# Side-chain replacements in a nanobody against a Streptomyces helicase-associated domain protein

The target was a helicase associated domain-containing protein from Streptomyces, and the sequence used may represent a single domain. Its site comprised a helical face of small and charged side chains, a short strand, neighbouring loops and part of a helix near the C-terminus.

Target sequence: MPVGASRWEINLAAARQFKAREGHLRVPRAHTETVTDTDGREHHIRLGVFRSNTRTHHKKQKLSPEQIREATETGLLA

Starting nanobody (VHH): QVQLVESGGGLVQAGGSLRLSCAASGRTDGIYSMGWYRQAPGKQRELVAAIIMRRFVNYGDFVKGRFTISRGNAKNTVYLQMNSLSVEDTAVYYCAALDPREVFKSRTNGYEFYYWGQGTQVTVSS

Predicted complex (target, then binder):
């Protein structure tokens, strides 16, 4: 686990960043999104995979209540 | 309710610099992300810069290192430092903010953000 932001938080940031730029979350499966924190550290996130896995985990009831709320607010479960 | 007030726009010569400011007021304790969009006449609104989830910085591809978004000492103020300006940067610049509690209250224009300022004009002359 990296110090600071969690993997879940970084993945959410990738989704929000894509949405802020593109205006939607129809992310191609192969798409990779680069997220930069305020320290300048880059994270290369397989956002298409993250979206697919998040939706699958939701169907299998494997997301926590907070993860469900955050994914819903972001639009990942739409 | 949140109100966003932009300032710092104006006329500047190509190659010059401007610093835009945006102050949020009202019920600001839940503001999660803030950023800047711009819109030139006849063009679609596009992302310039945003601080997402209070800690992740994102820039539009056209920025190419010329602009920097930062937070003021109060967490409800953001700045956009704009350097090496060109005529292509001429647009109305809008401050935007997101409080995730508002995502279910109404549809936005699809750009992640619910609250918008009235905009400030930036005009770059050759």
């Amino acid at each position: 686990m990296p110090v600071g932001a969690s993997r879940w938080e970084i993945n959410l940031a990738a989704a929000r960043q894509f949405k802020a730029r593109e205006g939607h979350l129809r992310v191609p499966r192969a798409h990779t999104e680069t997220v930069t924190d305020t320290d300048g550290r880059e994270h290369h996130i397989r956002l298409g995979v993250f979206r697919s896995n998040t939706r699958t985990h939701h169907k299998k009831q494997k997301l926590s209540p907070e993860q469900i709320r955050e994914a819903t607010e972001t639009g990942l479960l739409a | 309710q949140v109100q966003l007030v932009e300032s710092g726009g104006g006329l500047v010569q190509a190659g010059g610099s401007l610093r835009l400011s945006c102050a949020a007021s009202g019920r600001t304790d839940g503001i999660y992300s803030m950023g800047w969009y711009r819109q030139a006449p006849g063009k679609q609104r596009e992302l310039v810069a945003a601080i997402i989830m209070r800690r992740f910085v994102n820039y539009g591809d056209f920025v190419k290192g010329r602009f920097t978004i930062s937070r003021g000492n109060a967490k409800n103020t953001v700045y956009l430092q704009m350097n090496s300006l060109s005529v292509e940067d001429t647009a109305v610049y809008y401050c935007a903010a997101l409080d995730p509690r508002e995502v279910f209250k109404s549809r936005t224009n699809g750009y992640e953000f619910y609250y918008w300022g009235q905009g400030t004009q930036v005009t770059v002359s050759s």

Residues were numbered sequentially along each chain, not by an antibody scheme. In the starting complex, the nanobody's CDR2 loop lay against the target helix around Ala13 and the strand at Thr36. CDR1 reached target Arg16, the framework met Ala20 and Arg21, and CDR3 touched Arg16, Ala20 and Glu73.

All structures and changes in binding were predicted by computer, and none was measured experimentally. Each round was compared with the baseline, the best design up to that point.

## 1. Phenylalanine 56 to arginine

With phenylalanine 56 changed to arginine, the nanobody was predicted to bind far more weakly. The CDR2 ring had rested against target Ala5, Ile10, Ala13, Val35 and Asp37, whereas the variant could not be placed reliably. This largely nonpolar patch probably offered little compensation for burying a charge.

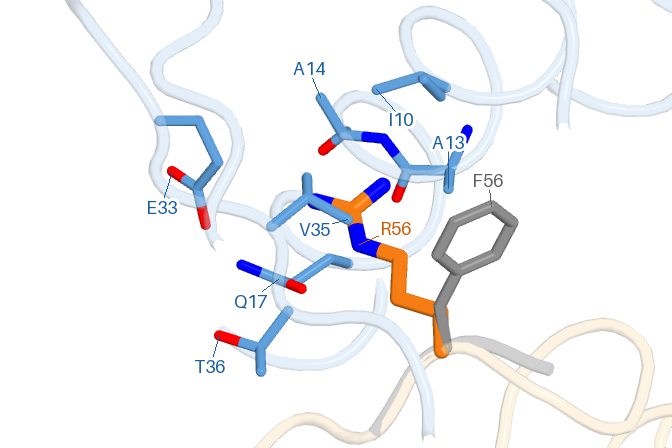
Phenylalanine 56 (gray) to arginine (orange), overlaid on the earlier pose, with target residues including Ile10, Ala13 and Val35 in blue. Only one of the repeated predictions is pictured each time, with dashes for its possible hydrogen bonds; a bond that most other predictions lack is treated as absent in the text.

## 2. Tyrosine 32 to aspartate

The replacement of tyrosine 32 by aspartate came out ahead in the prediction and entered the baseline. In CDR1, the tyrosine had leaned against target Arg16, and the aspartate formed a salt bridge with it. A complementary charge apparently suited that arginine better than a ring did.

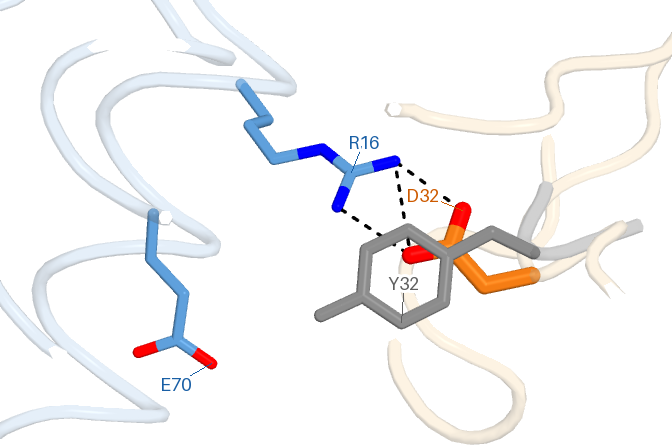
Tyrosine 32 to aspartate, with target Arg16 and Glu70.

## 3. Positions 32, 56 and 112

Changing aspartate 32 to serine, phenylalanine 56 to isoleucine and glutamate 112 to glycine left the design far behind in the prediction. No dependable complex emerged. The variant lacked both the CDR2 ring and the acids that had paired with target Arg16 and Lys19, so the loss could not be assigned to one replacement.

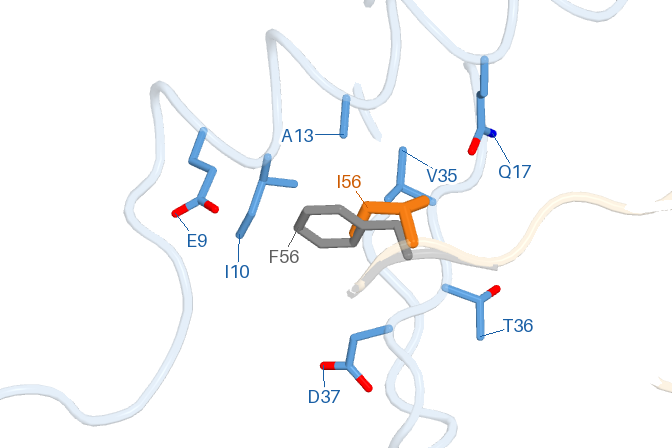
Phenylalanine 56 to isoleucine, overlaid on the earlier pose, near target Ile10, Ala13 and Val35.

## 4. Methionine 53 to phenylalanine

Much weaker binding was predicted when methionine 53 became phenylalanine. This CDR2 methionine had lain along target Leu12, Ala13 and Arg16, and with the ring in its place the binding orientation was uncertain. A broad, rigid side chain may have been unable to follow the helix surface.

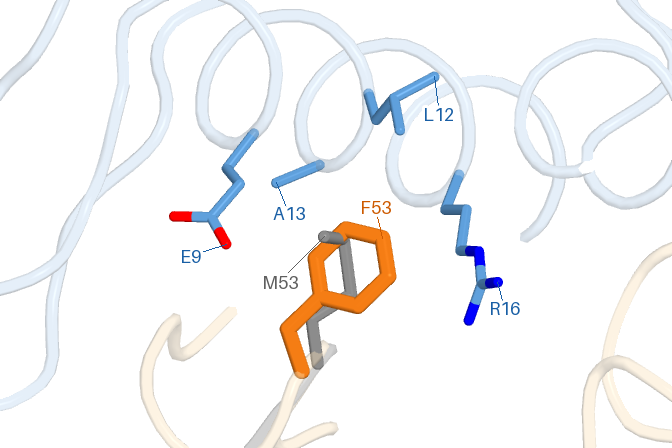
Methionine 53 to phenylalanine, beside target Glu9, Leu12, Ala13 and Arg16.

## 5. Methionine 53 to alanine

Shortening methionine 53 to alanine also put the design far behind in the prediction. The alanine lost target Leu12 and Ala13 and only grazed Arg16, although binder Tyr111 gained contact with target Gly23. Together with round 4, this suggested that the position needed both reach and flexibility.

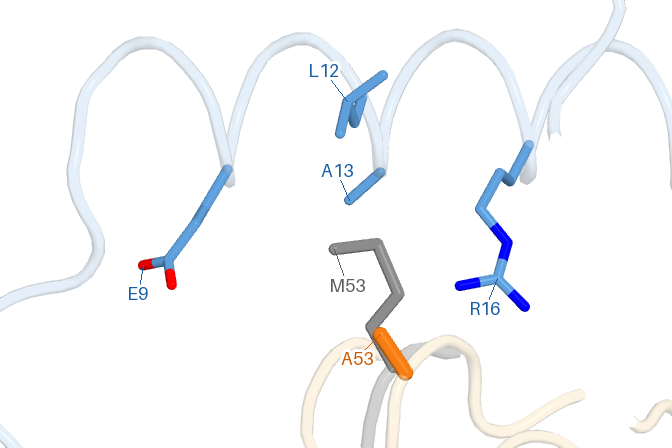
Methionine 53 to alanine, beside target Glu9, Leu12, Ala13 and Arg16.

## 6. Positions 57, 104 and 110

A variant combining valine 57 to glutamate, phenylalanine 104 to histidine and glycine 110 to lysine was predicted to bind more weakly. Binder Glu57 kept the backbone hydrogen bond to target Thr36, but its packing shifted to Thr38. In CDR3, His104 lost the contact with target Glu73, while Lys110 and Tyr111 settled against target Gly23. The individual effects could not be separated.

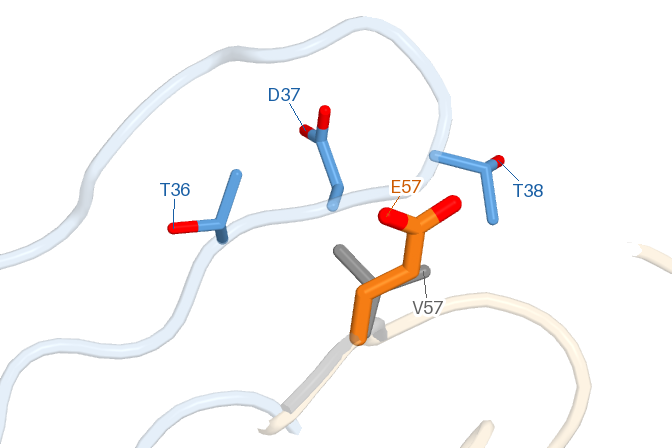
Valine 57 to glutamate, with target Thr36, Asp37 and Thr38.

## 7. Arginine 55 to tyrosine

The change of arginine 55 to tyrosine came out far behind in the prediction. The CDR2 arginine had touched target Ala5 and shared a backbone hydrogen bond with Thr38, but the variant had no well-defined placement. Since tyrosine can make the same backbone bond, the cause probably lay in its shape or the missing positive charge.

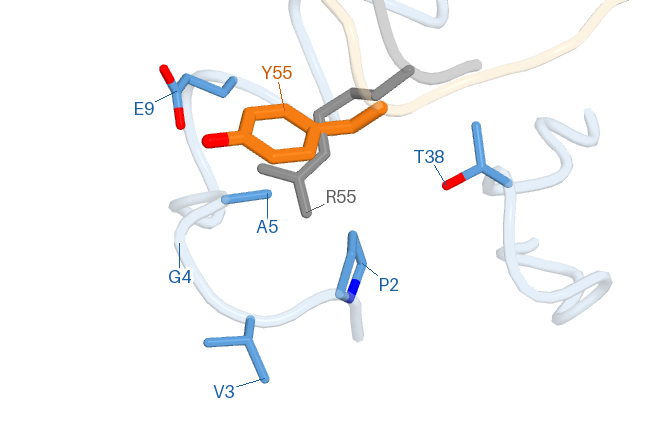
Arginine 55 to tyrosine, near target Gly4, Ala5, Glu9 and Thr38.

## 8. Positions 57, 101 and 104

Predicted binding was essentially unchanged after converting valine 57 to leucine, arginine 101 to methionine and phenylalanine 104 to aspartate, and the baseline was retained. Binder Leu57 preserved the backbone bond to target Thr36 and lay against Thr38. Both CDR3 positions lost touch with target Glu73, which suggested that those contacts contributed little, unless the leucine had offset their loss.

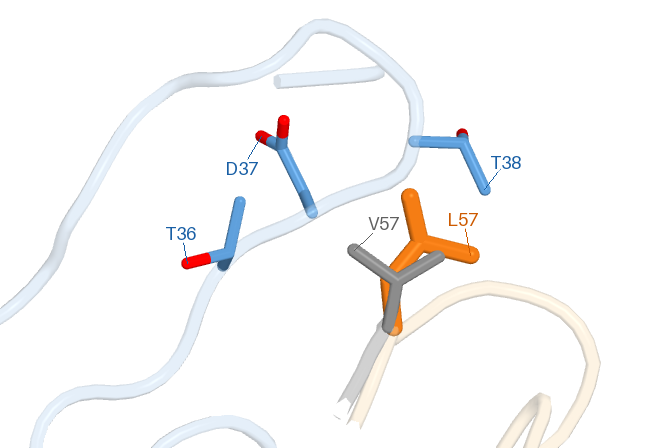
Valine 57 to leucine, with target Thr36, Asp37 and Thr38.

## 9. Valine 103 to tyrosine

Enlarging valine 103 to tyrosine left the prediction about level, and the replacement was not kept. The CDR3 side chain still met target Glu73 and now extended to Thr74, but the added contact brought no evident benefit.

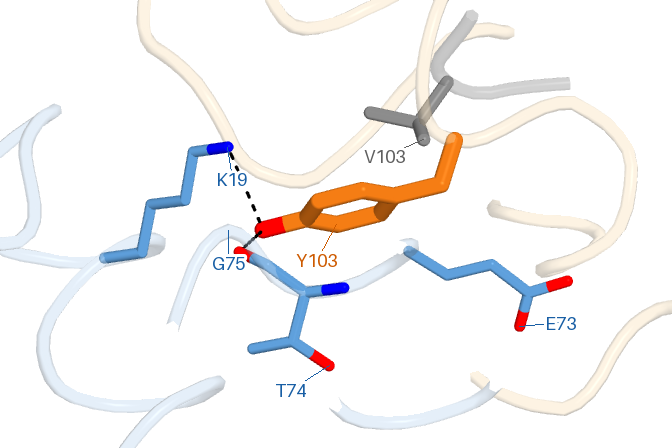
Valine 103 to tyrosine, near target Lys19, Glu73 and Thr74.

## 10. Aspartate 32 to phenylalanine

When aspartate 32 was changed to phenylalanine, the nanobody was predicted to bind much more weakly. The salt bridge to target Arg16 disappeared, and the ring found no lasting contact. As in round 2, charge pairing seemed more valuable here than aromatic surface.

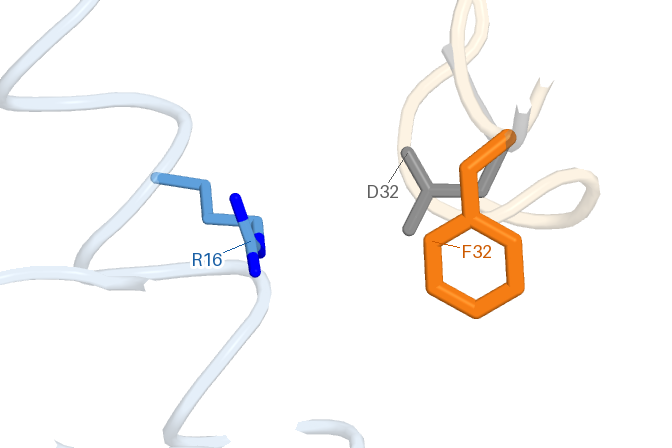
Aspartate 32 to phenylalanine, with target Arg16.

## 11. Asparagine 58 to arginine

The prediction placed asparagine 58 to arginine far behind the baseline. Both side chains touched target Gln17 from CDR2, but the arginine also brought a positive charge close to target Arg21. Repulsion between them was a plausible cause.

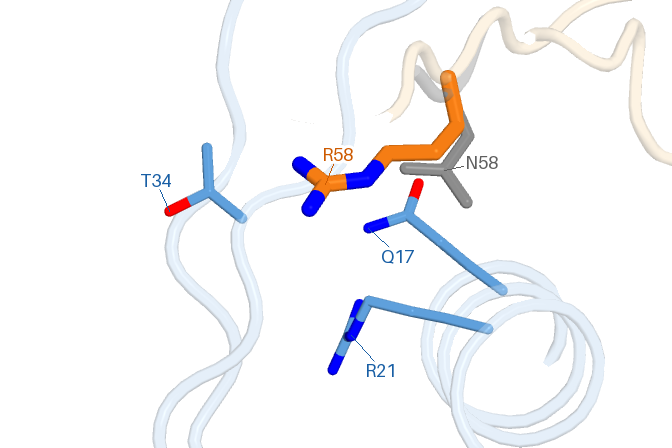
Asparagine 58 to arginine, near target Gln17, Arg21 and Thr34.

## 12. Glutamate 112 to glycine

With glutamate 112 changed to glycine, the design was predicted to bind more tightly and became the baseline. The CDR3 glutamate had formed salt bridges with target Arg16 and Lys19 and touched Ala20, whereas glycine merely brushed Lys19. Elsewhere, binder Leu47 gained contact with target Ala20, and binder Tyr111 with target Gly23. Removing the side chain may have let these neighbours settle closer, outweighing salt bridges whose net value is often small near water.

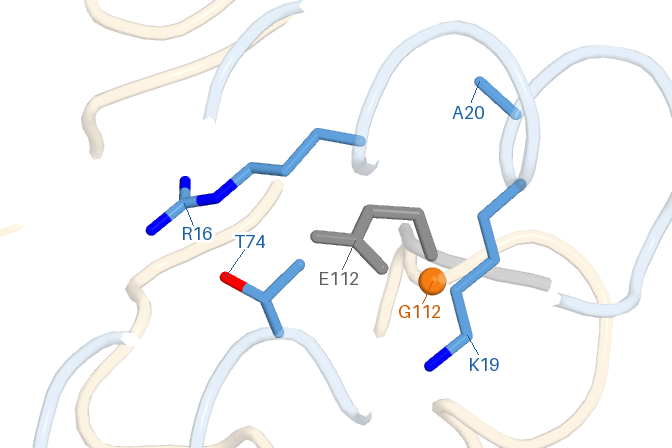
Glutamate 112 to glycine, near target Arg16, Lys19 and Ala20.

## 13. Positions 58, 108 and 112

Taken together, asparagine 58 to aspartate, threonine 108 to valine and glycine 112 to tyrosine came out far behind in the prediction. Binder Asp58 paired with target Arg21 but also approached the like-charged Glu33, and position 108 stayed off the interface. Binder Tyr112 covered target Arg16, Lys19 and Ala20, while framework Leu47 lost its contact with Ala20. Repulsion at 58 or renewed bulk at 112 could have been responsible.

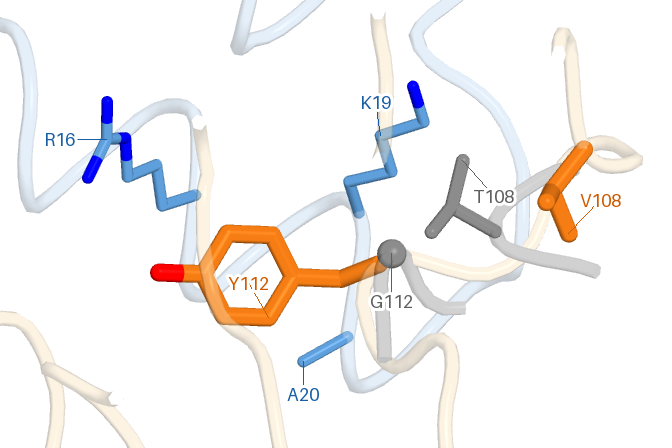
Glycine 112 to tyrosine and threonine 108 to valine, with target Arg16, Lys19 and Ala20.

## 14. Threonine 108 to tyrosine

Changing threonine 108 to tyrosine made no appreciable difference to predicted binding, so the baseline stood. Neither residue held a stable contact with the target, which probably explained why this CDR3 position tolerated a ring.

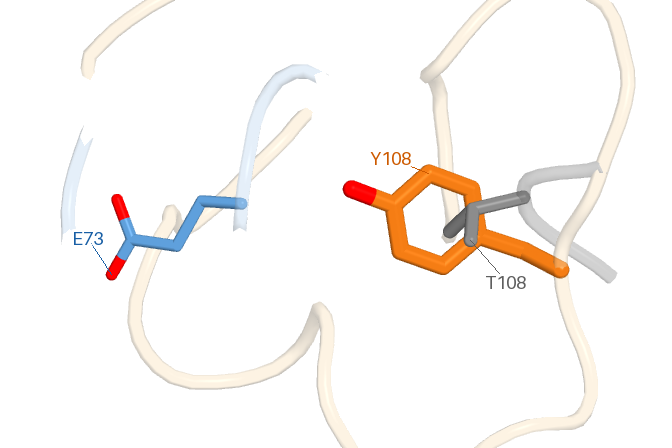
Threonine 108 to tyrosine, with target Glu73.

## 15. Positions 53, 58 and 111

The combination of methionine 53 to valine, asparagine 58 to arginine and tyrosine 111 to histidine was predicted to bind far more weakly. Its placement was too uncertain to define contacts. Arginine at 58 had already been unfavourable alone, and valine probably lacked methionine's reach along the target helix. The effect of replacing the tyrosine, which had met target Ala20 and Gly23, remained unresolved.

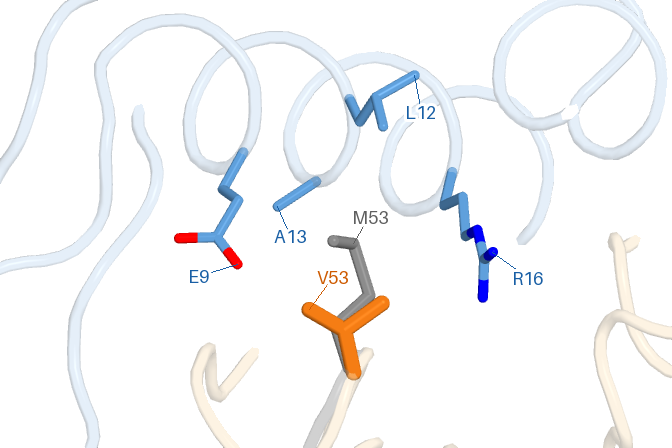
Methionine 53 to valine, overlaid on the earlier pose, beside target Glu9, Leu12, Ala13 and Arg16.

## 16. Positions 58, 111 and 113

Changing asparagine 58 to methionine, tyrosine 111 to aspartate and phenylalanine 113 to serine put the design behind in the prediction. Binder Met58 still met target Gln17, but Asp111 gave up target Ala20 and Gly23 and scarcely reached Lys19, and Ser113 made no persistent contact. Binder Leu47, Ile52 and Val103 also lost packing, although Arg101 gained a salt bridge to target Glu73. Removing the aromatic side chains may have unsettled CDR3 and the wider interface.

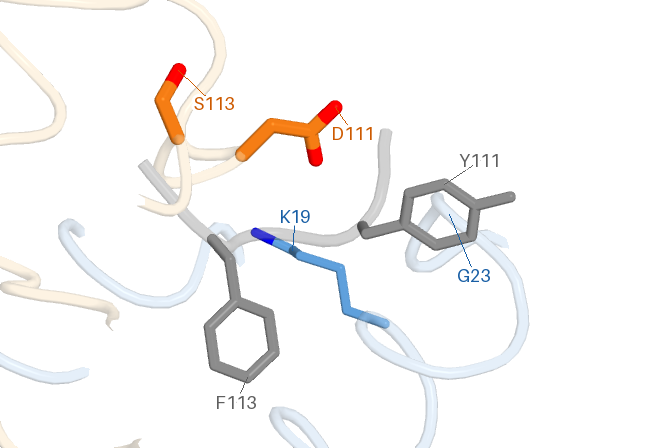
Tyrosine 111 to aspartate and phenylalanine 113 to serine, with the old binder overlaid on the new pose, near target Lys19 and Gly23.

## 17. Phenylalanine 56 to methionine

Predicted binding fell sharply on changing phenylalanine 56 to methionine. The new side chain retained target Ala13 and Asp37 but lost Ala5, Ile10 and Val35. Nonpolar character alone therefore seemed insufficient, and the ring's breadth was probably needed to span helix and strand.

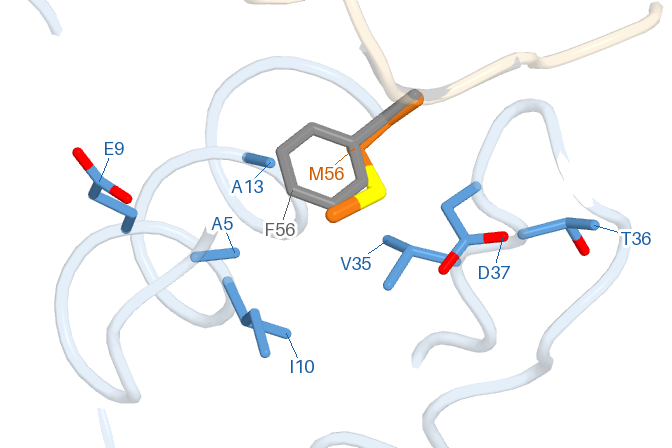
Phenylalanine 56 to methionine, among target Ala5, Ile10, Ala13, Val35 and Asp37.

## 18. Positions 58, 110 and 111

A variant combining asparagine 58 to methionine, glycine 110 to serine and tyrosine 111 to phenylalanine came out ahead in the prediction, and all three replacements entered the baseline. Binder Phe111 added target Arg21 and Glu22 to the tyrosine's contacts with Ala20 and Gly23. Binder Met58 stayed on target Gln17, Ser110 had no stable partner, and Leu47 lost target Ala20. Without its hydroxyl, the ring may have fitted the helix end better, although no variant isolated that effect.

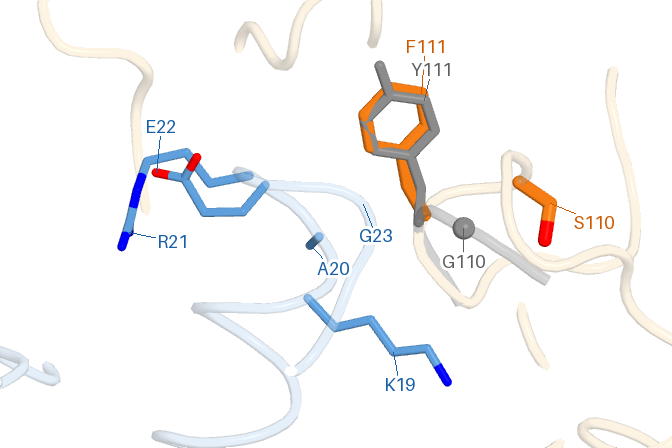
Tyrosine 111 to phenylalanine and glycine 110 to serine, with target Lys19 through Gly23.

## 19. Phenylalanine 113 to arginine

After phenylalanine 113 was changed to arginine, the nanobody was predicted to bind much more weakly. The CDR3 ring had only skimmed target Ala20, and the arginine made no lasting contact. However, binder Tyr37 lost its hydrogen bond to the target Ala20 backbone, and binder Phe111 withdrew from target Arg21 and Gly23. The ring had probably acted indirectly, by supporting these residues.

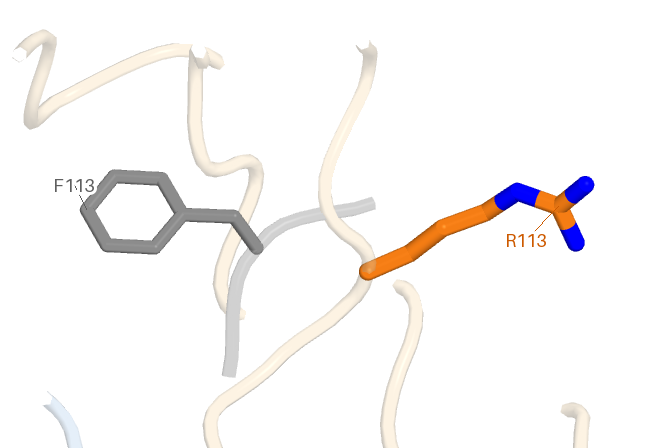
Phenylalanine 113 to arginine, with the old binder overlaid on the new pose and no target residue near enough to draw.

## The resulting design and the preferences of the site

The best design came from round 18 and was predicted to bind far more tightly than the start. It carried tyrosine 32 to aspartate, asparagine 58 to methionine, glycine 110 to serine, tyrosine 111 to phenylalanine and glutamate 112 to glycine, and its interface was modelled with confidence.

Final sequence: QVQLVESGGGLVQAGGSLRLSCAASGRTDGIDSMGWYRQAPGKQRELVAAIIMRRFVMYGDFVKGRFTISRGNAKNTVYLQMNSLSVEDTAVYYCAALDPREVFKSRTNSFGFYYWGQGTQVTVSS

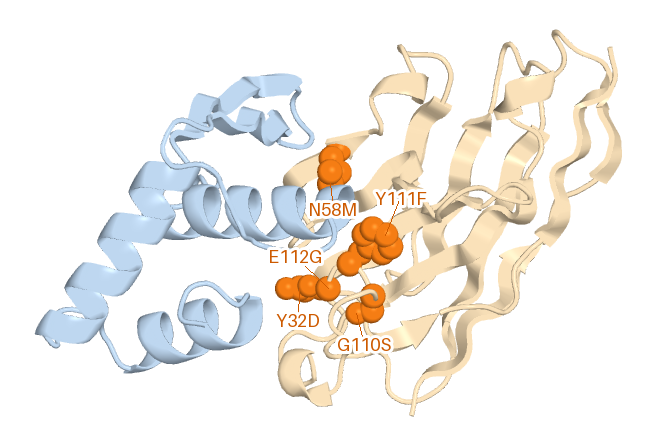
The final complex, with the target pale blue, the binder pale orange and side chains differing from the start as orange spheres.

The predictions favoured an interface centred on CDR2. Binder position 56 was best served by phenylalanine between the target helix and strand, and position 53 by a long, flexible methionine along the helix. Arginine was preferred at 55, where it paired with target Glu9 in the final model, while the backbones of positions 55 and 57 bonded to target Thr38 and Thr36.

Around this core, the predictions favoured aspartate at binder position 32, facing target Arg16, and glycine at 112. They also favoured a supporting ring at 113 and, as part of a combined change, phenylalanine at 111 against the helix end and uncharged methionine at 58. Binder positions 103 and 108 appeared permissive, as did 101 and 104 on less direct evidence.

The computed results argued against losing the ring at 56, placing a short or rigid side chain at 53, putting an aromatic residue at 32 or 55, and introducing arginine at 58 or 113. A salt bridge was not sufficient reason to keep a residue, since the predictions favoured the acid at 32 but the removal of the acid at 112.